Q: Which surface does this nanobody cover?

A: A mostly helical patch, with adjoining loops, on an MmcQ-like protein. All structures and binding outcomes here are computed, not measured.

Q: The target is: MEQVHLEHYLHNLKAAQQDYPFGPDVLVYKVMGKMFALLTKNEAGCSVNLKAQPSDVEVLVDEFMAISPGYHMNKRHWITVKLKGDVPAGMIENLAGQSYALVVSKLTKKLQLELDELAYIGKE

The starting binder is: QVQLVESGGGLVQAGGSLRLSCAASRRLSNLRTVAWFRQAPGKEREFVAKIKWEDGSATYGDSVKGRFTISRDKGKNTVYLQMDSLKPEDTAVYYCAALVFYKEGGRENFTIYWGQGTQVTVSS

Folding the sequences together gives this model.
């Protein structure tokens, strides 16, 4: 999967905000202030850290060589996906969408209501 | 909606055997991998065994290697977990999970289905 295609997908998630807190090689995607994706580019290639259900992490890591437990993150709740590898682009997008949904589900009720209302007034 | 159904759980004395089955509520196309997990009270969910649907190759968790055997019957679309030499430490709710690939809009994607679990109790 090409980095620009993943960036486009992540950018179009509802109320997603992109940031570069560690320079241009690390893109952080947040929803209502909570990170749901961390995109890293270096000489070894491009990878994305995504939140996942702990039980799913064990299935995914065992099934895909390009998926490993989250680098520099809670390994039970995060995966690292290499964009070039055995994970098809559609599956990377599915995993990214699941990460977003999981983070949204853990927001406070107040923030979830604010997020729902943003859908009718546009993305900021 | 697809549900995986586990069966064959129950009460057994230490040293005994049980055979668990996992089947979908309807047939699954493009089934990739079936895995068994277990969760004992107060513990995190633990990988037990997995089998690749196409070639039947199996992988086992260290705590069950040599005692448990995973197999599949393609004709019945069913996966089995034969549990021999059972110990009280094997007492848990056992869950099956199925990784299914599909295509959407010409792109490969996946879904993981989970069963509701079956209780296995091993008495001293």
């Amino acid at each position: 999967m090409e980095q620009v295609h993943l960036e486009h997908y992540l950018h179009n998630l509802k109320a997603a905000q992109q940031d570069y807190p560690f320079g241009p090689d690390v893109l952080v995607y947040k929803v209502m202030g909570k990170m749901f994706a961390l995109l890293t580019k270096n000489e070894a290639g491009c990878s994305v850290n995504l939140k996942a259900q702990p039980s799913d992490v064990e299935v995914l890591v065992d099934e895909f060589m390009a998926i490993s437990p989250g680098y520099h993150m809670n390994k039970r709740h995060w995966i690292t996906v290499k964009l070039k590898g055995d994970v098809p682009a559609g599956m990377i997008e599915n995993l990214a969408g699941q990460s977003y949904a999981l983070v949204v589900s853990k927001l406070t009720k107040k923030l979830q209501l604010e997020l729902d209302e943003l859908a009718y007034i546009g993305k900021e | 909606q697809v549900q995986l159904v586990e069966s064959g759980g129950g009460l057994v004395q230490a040293g005994g055997s049980l055979r668990l089955s996992c089947a979908a509520s309807r047939r699954l196309s493009n089934l990739r991998t079936v895995a068994w997990f277990r969760q004992a009270p107060g513990k995190e969910r633990e990988f037990v065994a997995k089998i690749k649907w196409e070639d039947g190759s199996a992988t086992y968790g260290d705590s069950v290697k040599g005692r448990f055997t995973i197999s599949r019957d393609k004709g019945k679309n069913t996966v089995y977990l034969q549990m021999d030499s059972l110990k009280p430490e094997d007492t848990a709710v056992y869950y099956c999970a199925a990784l299914v690939f599909y295509k959407e809009g010409g792109r490969e994607n996946f879904t993981i289905y989970w069963g509701q679990g079956t209780q296995v109790t091993v008495s001293s």

Numbering runs sequentially along each chain. Round 1 makes Phe101Arg/Glu108Val/Phe110Trp in the binder's CDR3. Is affinity gained or lost?

A: The start has no reliable pose, so its contacts are unknown. Predicted affinity falls, with no dependable structure to explain why. The start remains the template, meaning the best design so far.

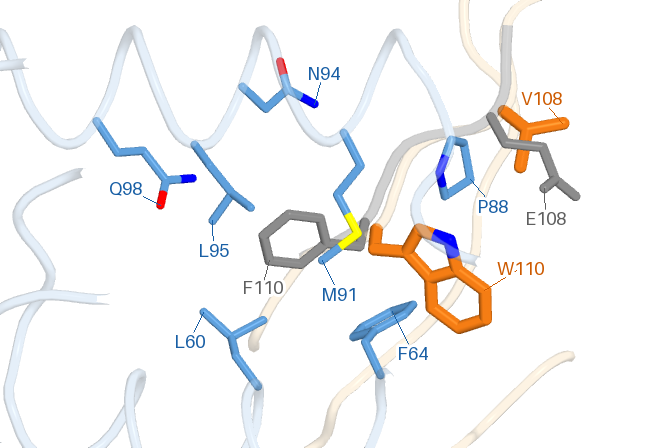
Phe110Trp and Glu108Val (old side chains gray, new orange) near target Pro88, Met91 and Leu95 (blue). Dashes in these pictures mark polar contacts in a single prediction; a bond that most other predictions lack is treated as absent in the text.

Q: Does binding go down with Ser29Asp/Phe101Leu/Glu108Ser in round 2?

A: No, predicted binding rises sharply, making this the template. A pose emerges: Leu101 rests against target Phe64, while Ser108 meets target Pro88 and hydrogen-bonds to target Met91, backbone to backbone. Asp29, in CDR1, makes no stable contact. Leucine may fit better, but no mutation is isolated.

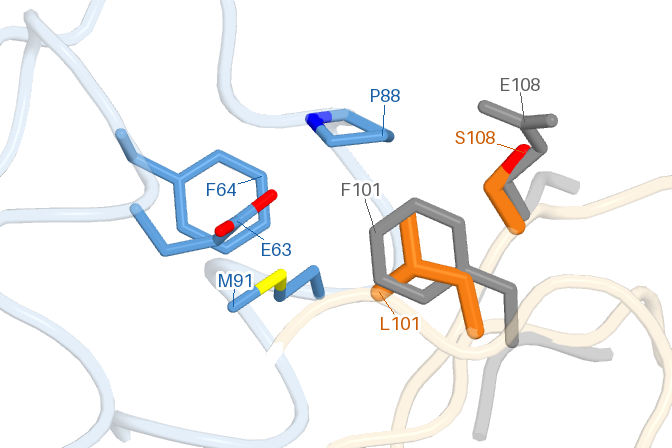
Glu108Ser and Phe101Leu with target Phe64, Pro88 and Met91.

Q: Round 3 is Arg32Leu/Thr33Leu/Asn109Pro. In CDR1, Arg32 salt-bridges and Thr33 hydrogen-bonds to target Glu63; Asn109 hydrogen-bonds to target Asn94. Does the interaction weaken?

A: Yes, greatly in the prediction, leaving no reliable pose. Losing polar partners and constraining the loop with proline could both contribute.

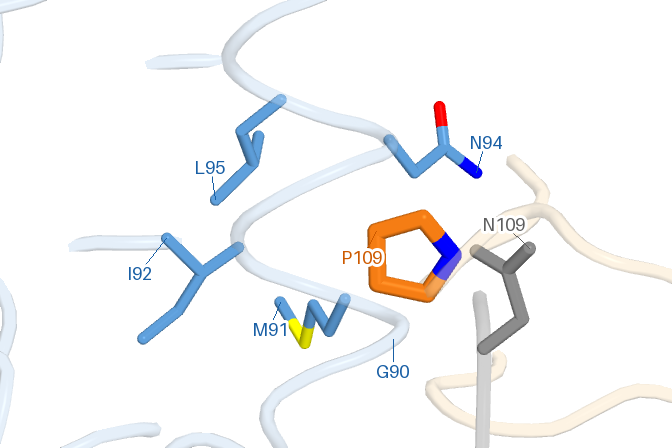
Asn109Pro overlaid on the earlier pose, near target Met91 and Asn94.

Q: How does round 4, Thr33Val/Ser108Glu, compare? These positions touch target Glu63, Pro88 and Met91.

A: It probably far outperforms the template, and replaces it. Val33 lies against target Val59 and Glu63, and Glu108 keeps serine's contacts. Two packing contacts disappear elsewhere, but valine's nonpolar fit may compensate; glutamate could also contribute.

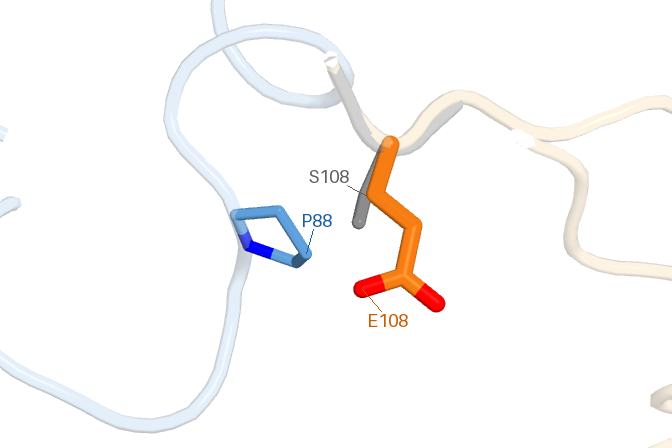
Ser108Glu beside target Pro88.

Q: Round 5 is Leu99Asp/Asn109His. CDR3's Leu99 touches target Val59 and Leu60, and Asn109 meets target Asn94. Is affinity gained or lost?

A: A large loss is predicted, and the pose becomes uncertain. Placing a charge against nonpolar side chains is a plausible cause, though histidine may share the blame.

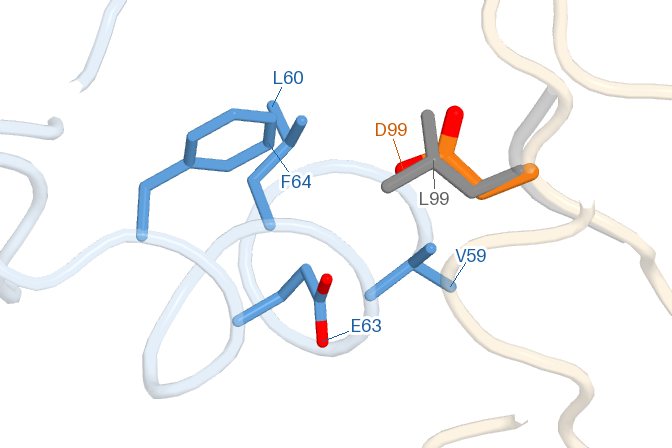
Leu99Asp overlaid on the earlier pose, near target Val59 and Leu60.

Q: Round 6 is Arg107Ala/Phe110Leu/Ile112Phe, all in CDR3. Arg107 salt-bridges target Glu93, Phe110 nestles against target Met91, Asn94 and Leu95, and Ile112 touches target Asp56 and Val59. Does binding drop?

A: Yes, modelled binding drops steeply, with no settled pose. Alanine cannot form the bridge, and the resized hydrophobic residues may fit poorly.

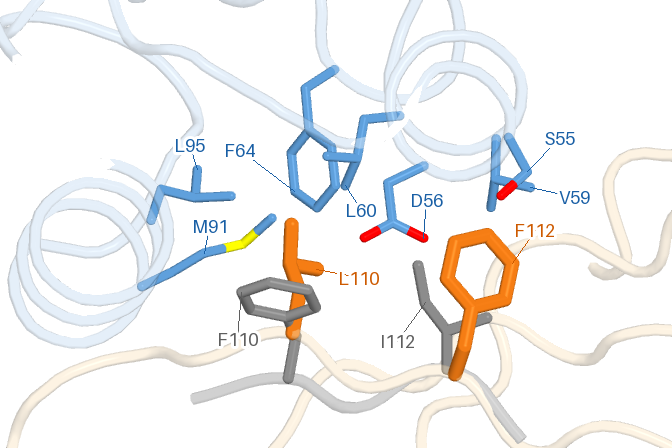
Phe110Leu and Ile112Phe overlaid on the earlier pose, near target Asp56, Val59 and Met91.

Q: Round 7 is Asn30Asp/Glu54Ile/Asn109Thr. Asn30 in CDR1 and Glu54 in CDR2 lack stable contacts; Asn109 meets target Asn94. Does the interaction weaken?

A: No, it is predicted to tighten, and this becomes the template. Thr109 keeps the hydrogen bond but loses the packing, and the other two still lack partners. The contacts don't explain the gain.

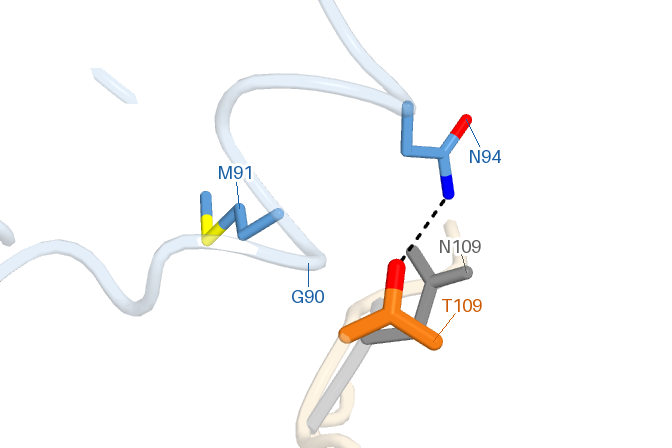
Asn109Thr with target Gly90, Met91 and Asn94.

Q: How does Arg107Ser/Phe110Arg fare in round 8? It changes the residues facing target Glu93 and the Met91 patch.

A: It probably falls far below the template, and no trustworthy pose remains. Serine gives up the bridging charge, while arginine likely suits the hydrophobic patch badly.

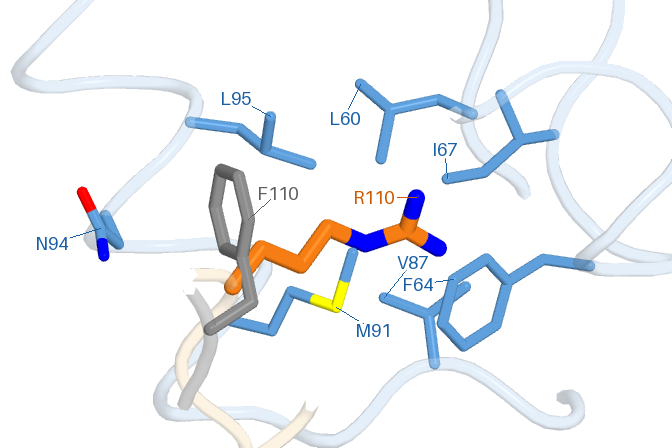
Phe110Arg overlaid on the earlier pose, near target Leu60, Met91 and Leu95.

Q: Round 9 is Val33Ala/Thr109Asn. Val33 touches target Val59 and Glu63; Thr109 bonds to target Asn94. Is affinity gained or lost?

A: Lost, by prediction. Asn109 regains its packing, but Ala33 no longer reaches target Val59, and target Glu63 switches its salt bridge from binder Arg32 to binder Lys50. Alanine may be too short, though neither mutation appears alone.

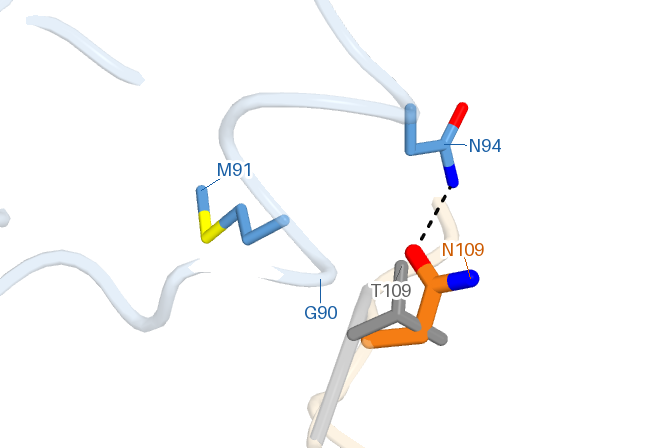
Thr109Asn with target Gly90, Met91 and Asn94.

Q: Round 10 is Leu99Arg/Leu101Met/Thr109Val. The leucines cover target Val59, Leu60, Glu63 and Phe64, and Thr109 bonds to target Asn94. Does binding go down?

A: Yes, computed binding falls heavily and the pose is unresolved. Arginine may disrupt nonpolar packing, and valine lacks threonine's hydrogen-bonding hydroxyl.

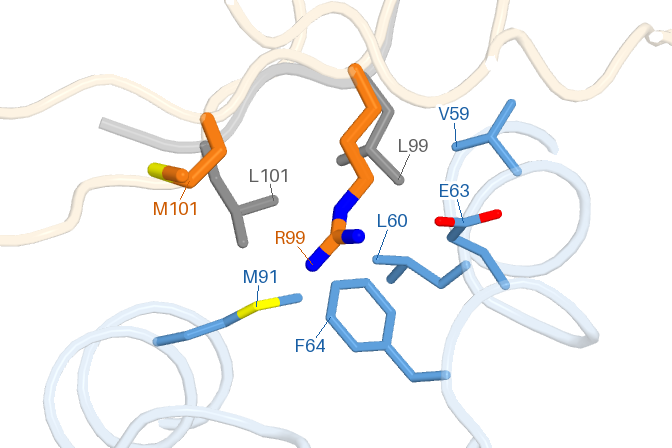
Leu99Arg and Leu101Met overlaid on the earlier pose, near target Val59, Leu60 and Phe64.

Q: Round 11 is Arg32Lys/Leu101Val/Arg107Lys, at residues contacting target Glu63, Phe64 and Glu93 respectively. Does the interaction weaken?

A: Yes, it is expected to. Lys107 keeps its salt bridge and adds contact with target Gly90, but Lys32 loses its bridge and Val101 only grazes target Phe64. Shorter reach may be the cost.

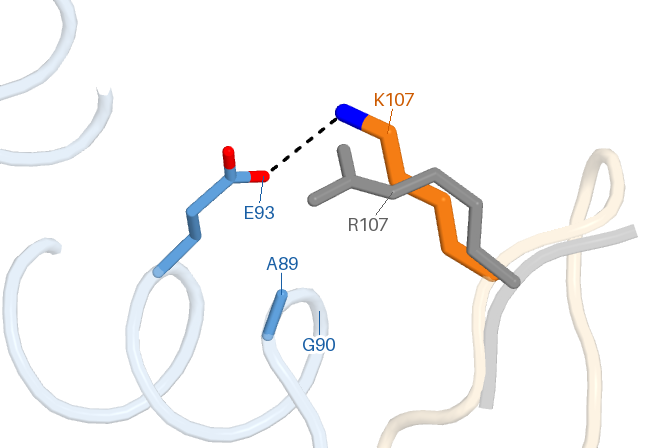
Arg107Lys with target Ala89, Gly90 and Glu93.

Q: How does round 12, Leu101Phe/Thr109Lys/Phe110Tyr, compare? The old residues meet target Phe64, Asn94 and the Met91 patch.

A: It probably underperforms by a wide margin. Phe101, Lys109 and Tyr110 add contacts with target Met91, Gly90 and Leu60 respectively. However, position 109 loses its hydrogen bond, as does binder Lys52 with the backbone of target Asp62. Extra packing apparently cannot ensure a better fit.

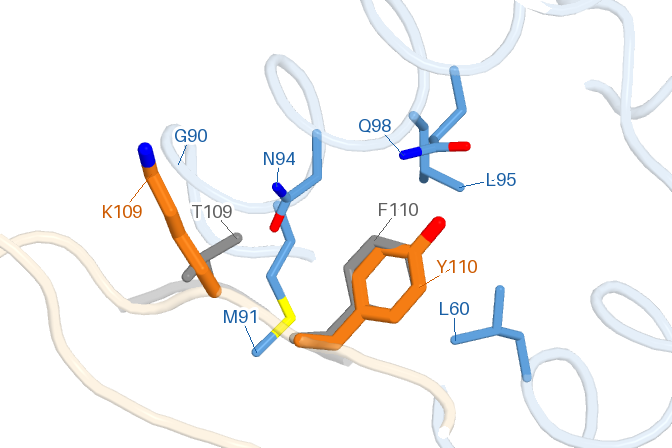
Phe110Tyr and Thr109Lys with target Leu60, Gly90 and Asn94.

Q: Round 13 is Arg32Gln/Arg107Lys/Glu108Arg. The arginines bridge to target Glu63 and Glu93; Glu108 meets target Pro88 and Met91. Is affinity gained or lost?

A: Predicted affinity drops sharply. Lys107 and Arg108 preserve those contacts, but Gln32 disengages and packing shifts elsewhere, with Val33 leaving target Val59. Losing the charge at 32 may matter.

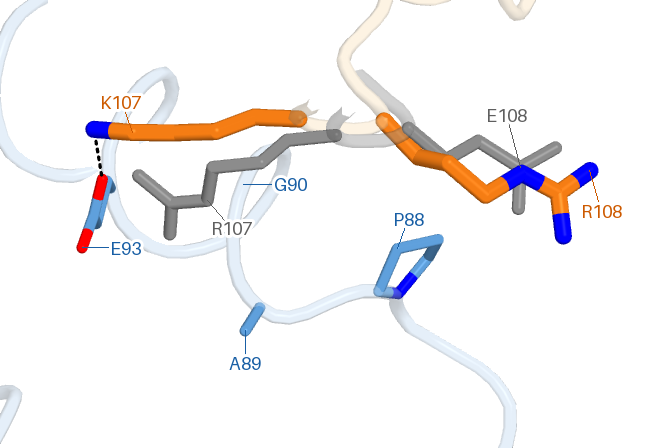
Glu108Arg and Arg107Lys with target Pro88 and Glu93.

Q: Round 14 is Leu101Glu/Arg107Leu/Ile112Tyr, at residues touching target Phe64, Glu93 and Asp56 respectively. Does binding decline?

A: Yes, severely in the model, without a credible pose. Adding an acid and removing a base probably suits this acidic surface poorly, and tyrosine may crowd it.

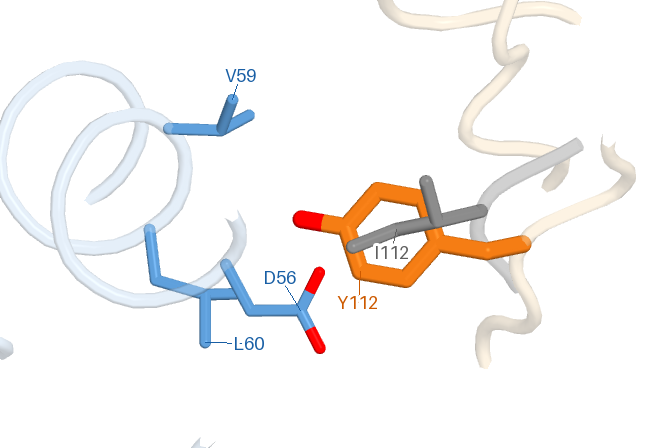
Ile112Tyr with target Asp56, Val59 and Leu60.

Q: Round 15 is Arg32Ile/Ala35Ile/Leu99Ser. Arg32 pairs with target Glu63, CDR1's Ala35 just brushes target Val59, and Leu99 covers both and target Leu60. Does the interaction weaken?

A: Yes, it is predicted to weaken greatly, and placement becomes uncertain. A lost salt bridge, reduced hydrophobic cover and added bulk at 35 are all possible causes.

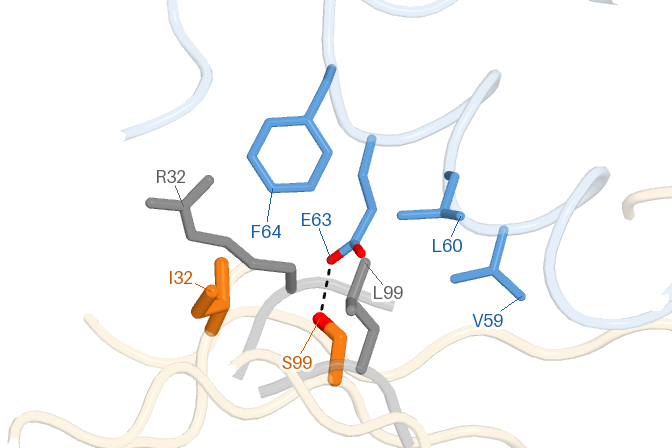
Leu99Ser and Arg32Ile with target Val59, Leu60 and Glu63.

Q: How does Val33Phe/Phe110Ile/Ile112Tyr fare in round 16? Val33 touches target Val59 and Glu63, Phe110 the target's Met91 patch, and Ile112 target Asp56.

A: It probably does far worse than the template, with no clear pose. The replacements remain largely hydrophobic, suggesting that size and shape matter too.

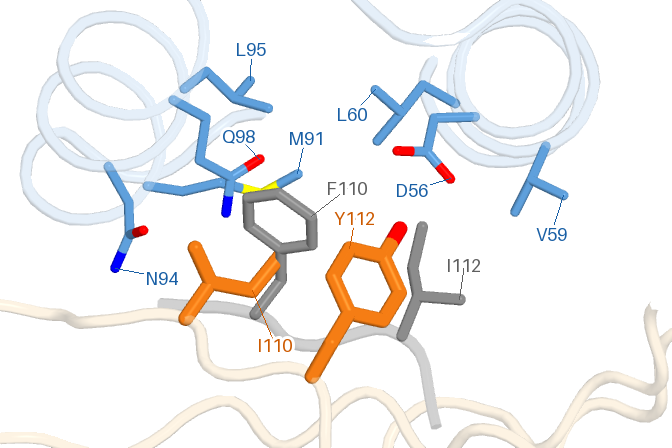
Phe110Ile and Ile112Tyr with target Asp56, Met91 and Leu95.

Q: Which design is best overall?

A: The round 7 design, predicted to bind far better than the start. It carries Ser29Asp/Asn30Asp/Thr33Val/Glu54Ile/Phe101Leu/Asn109Thr.

Its sequence is: QVQLVESGGGLVQAGGSLRLSCAASRRLDDLRVVAWFRQAPGKEREFVAKIKWIDGSATYGDSVKGRFTISRDKGKNTVYLQMDSLKPEDTAVYYCAALVLYKEGGRETFTIYWGQGTQVTVSS

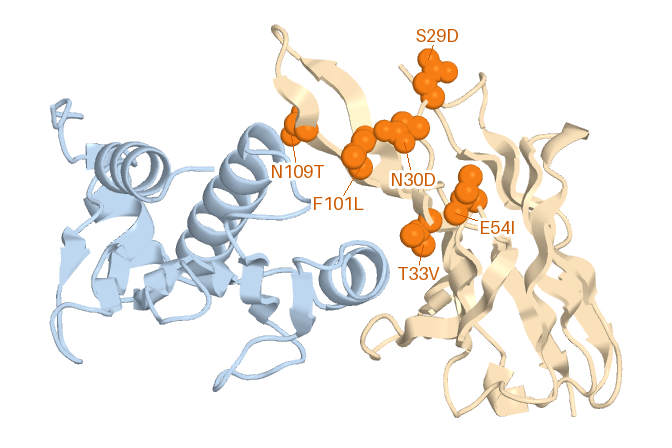
The final complex, target pale blue and binder pale orange, with side chains that differ from the start as orange spheres.

Q: What does this target want from a binder?

A: The predictions favor a closely fitted hydrophobic center: Val33 and Leu99 over target Val59, Leu101 against target Phe64, and Phe110 on target Met91 and Leu95. Ile112 and framework Phe37, Phe47 and Trp114 extend the packing.

Around it, they favor positive residues facing acids: Arg32 with target Glu63, Lys50 with target Glu58 and Asp62, and Arg107 with target Glu93. A small polar side chain at 109 bonds to target Asn94, while 108 bonds through its backbone.

Because mutations come in groups, individual preferences remain inferences. Still, the predictions argue against charges at 99, 101 or 110, aromatic bulk at 33 or 112, and giving up the salt bridges at 32 and 107.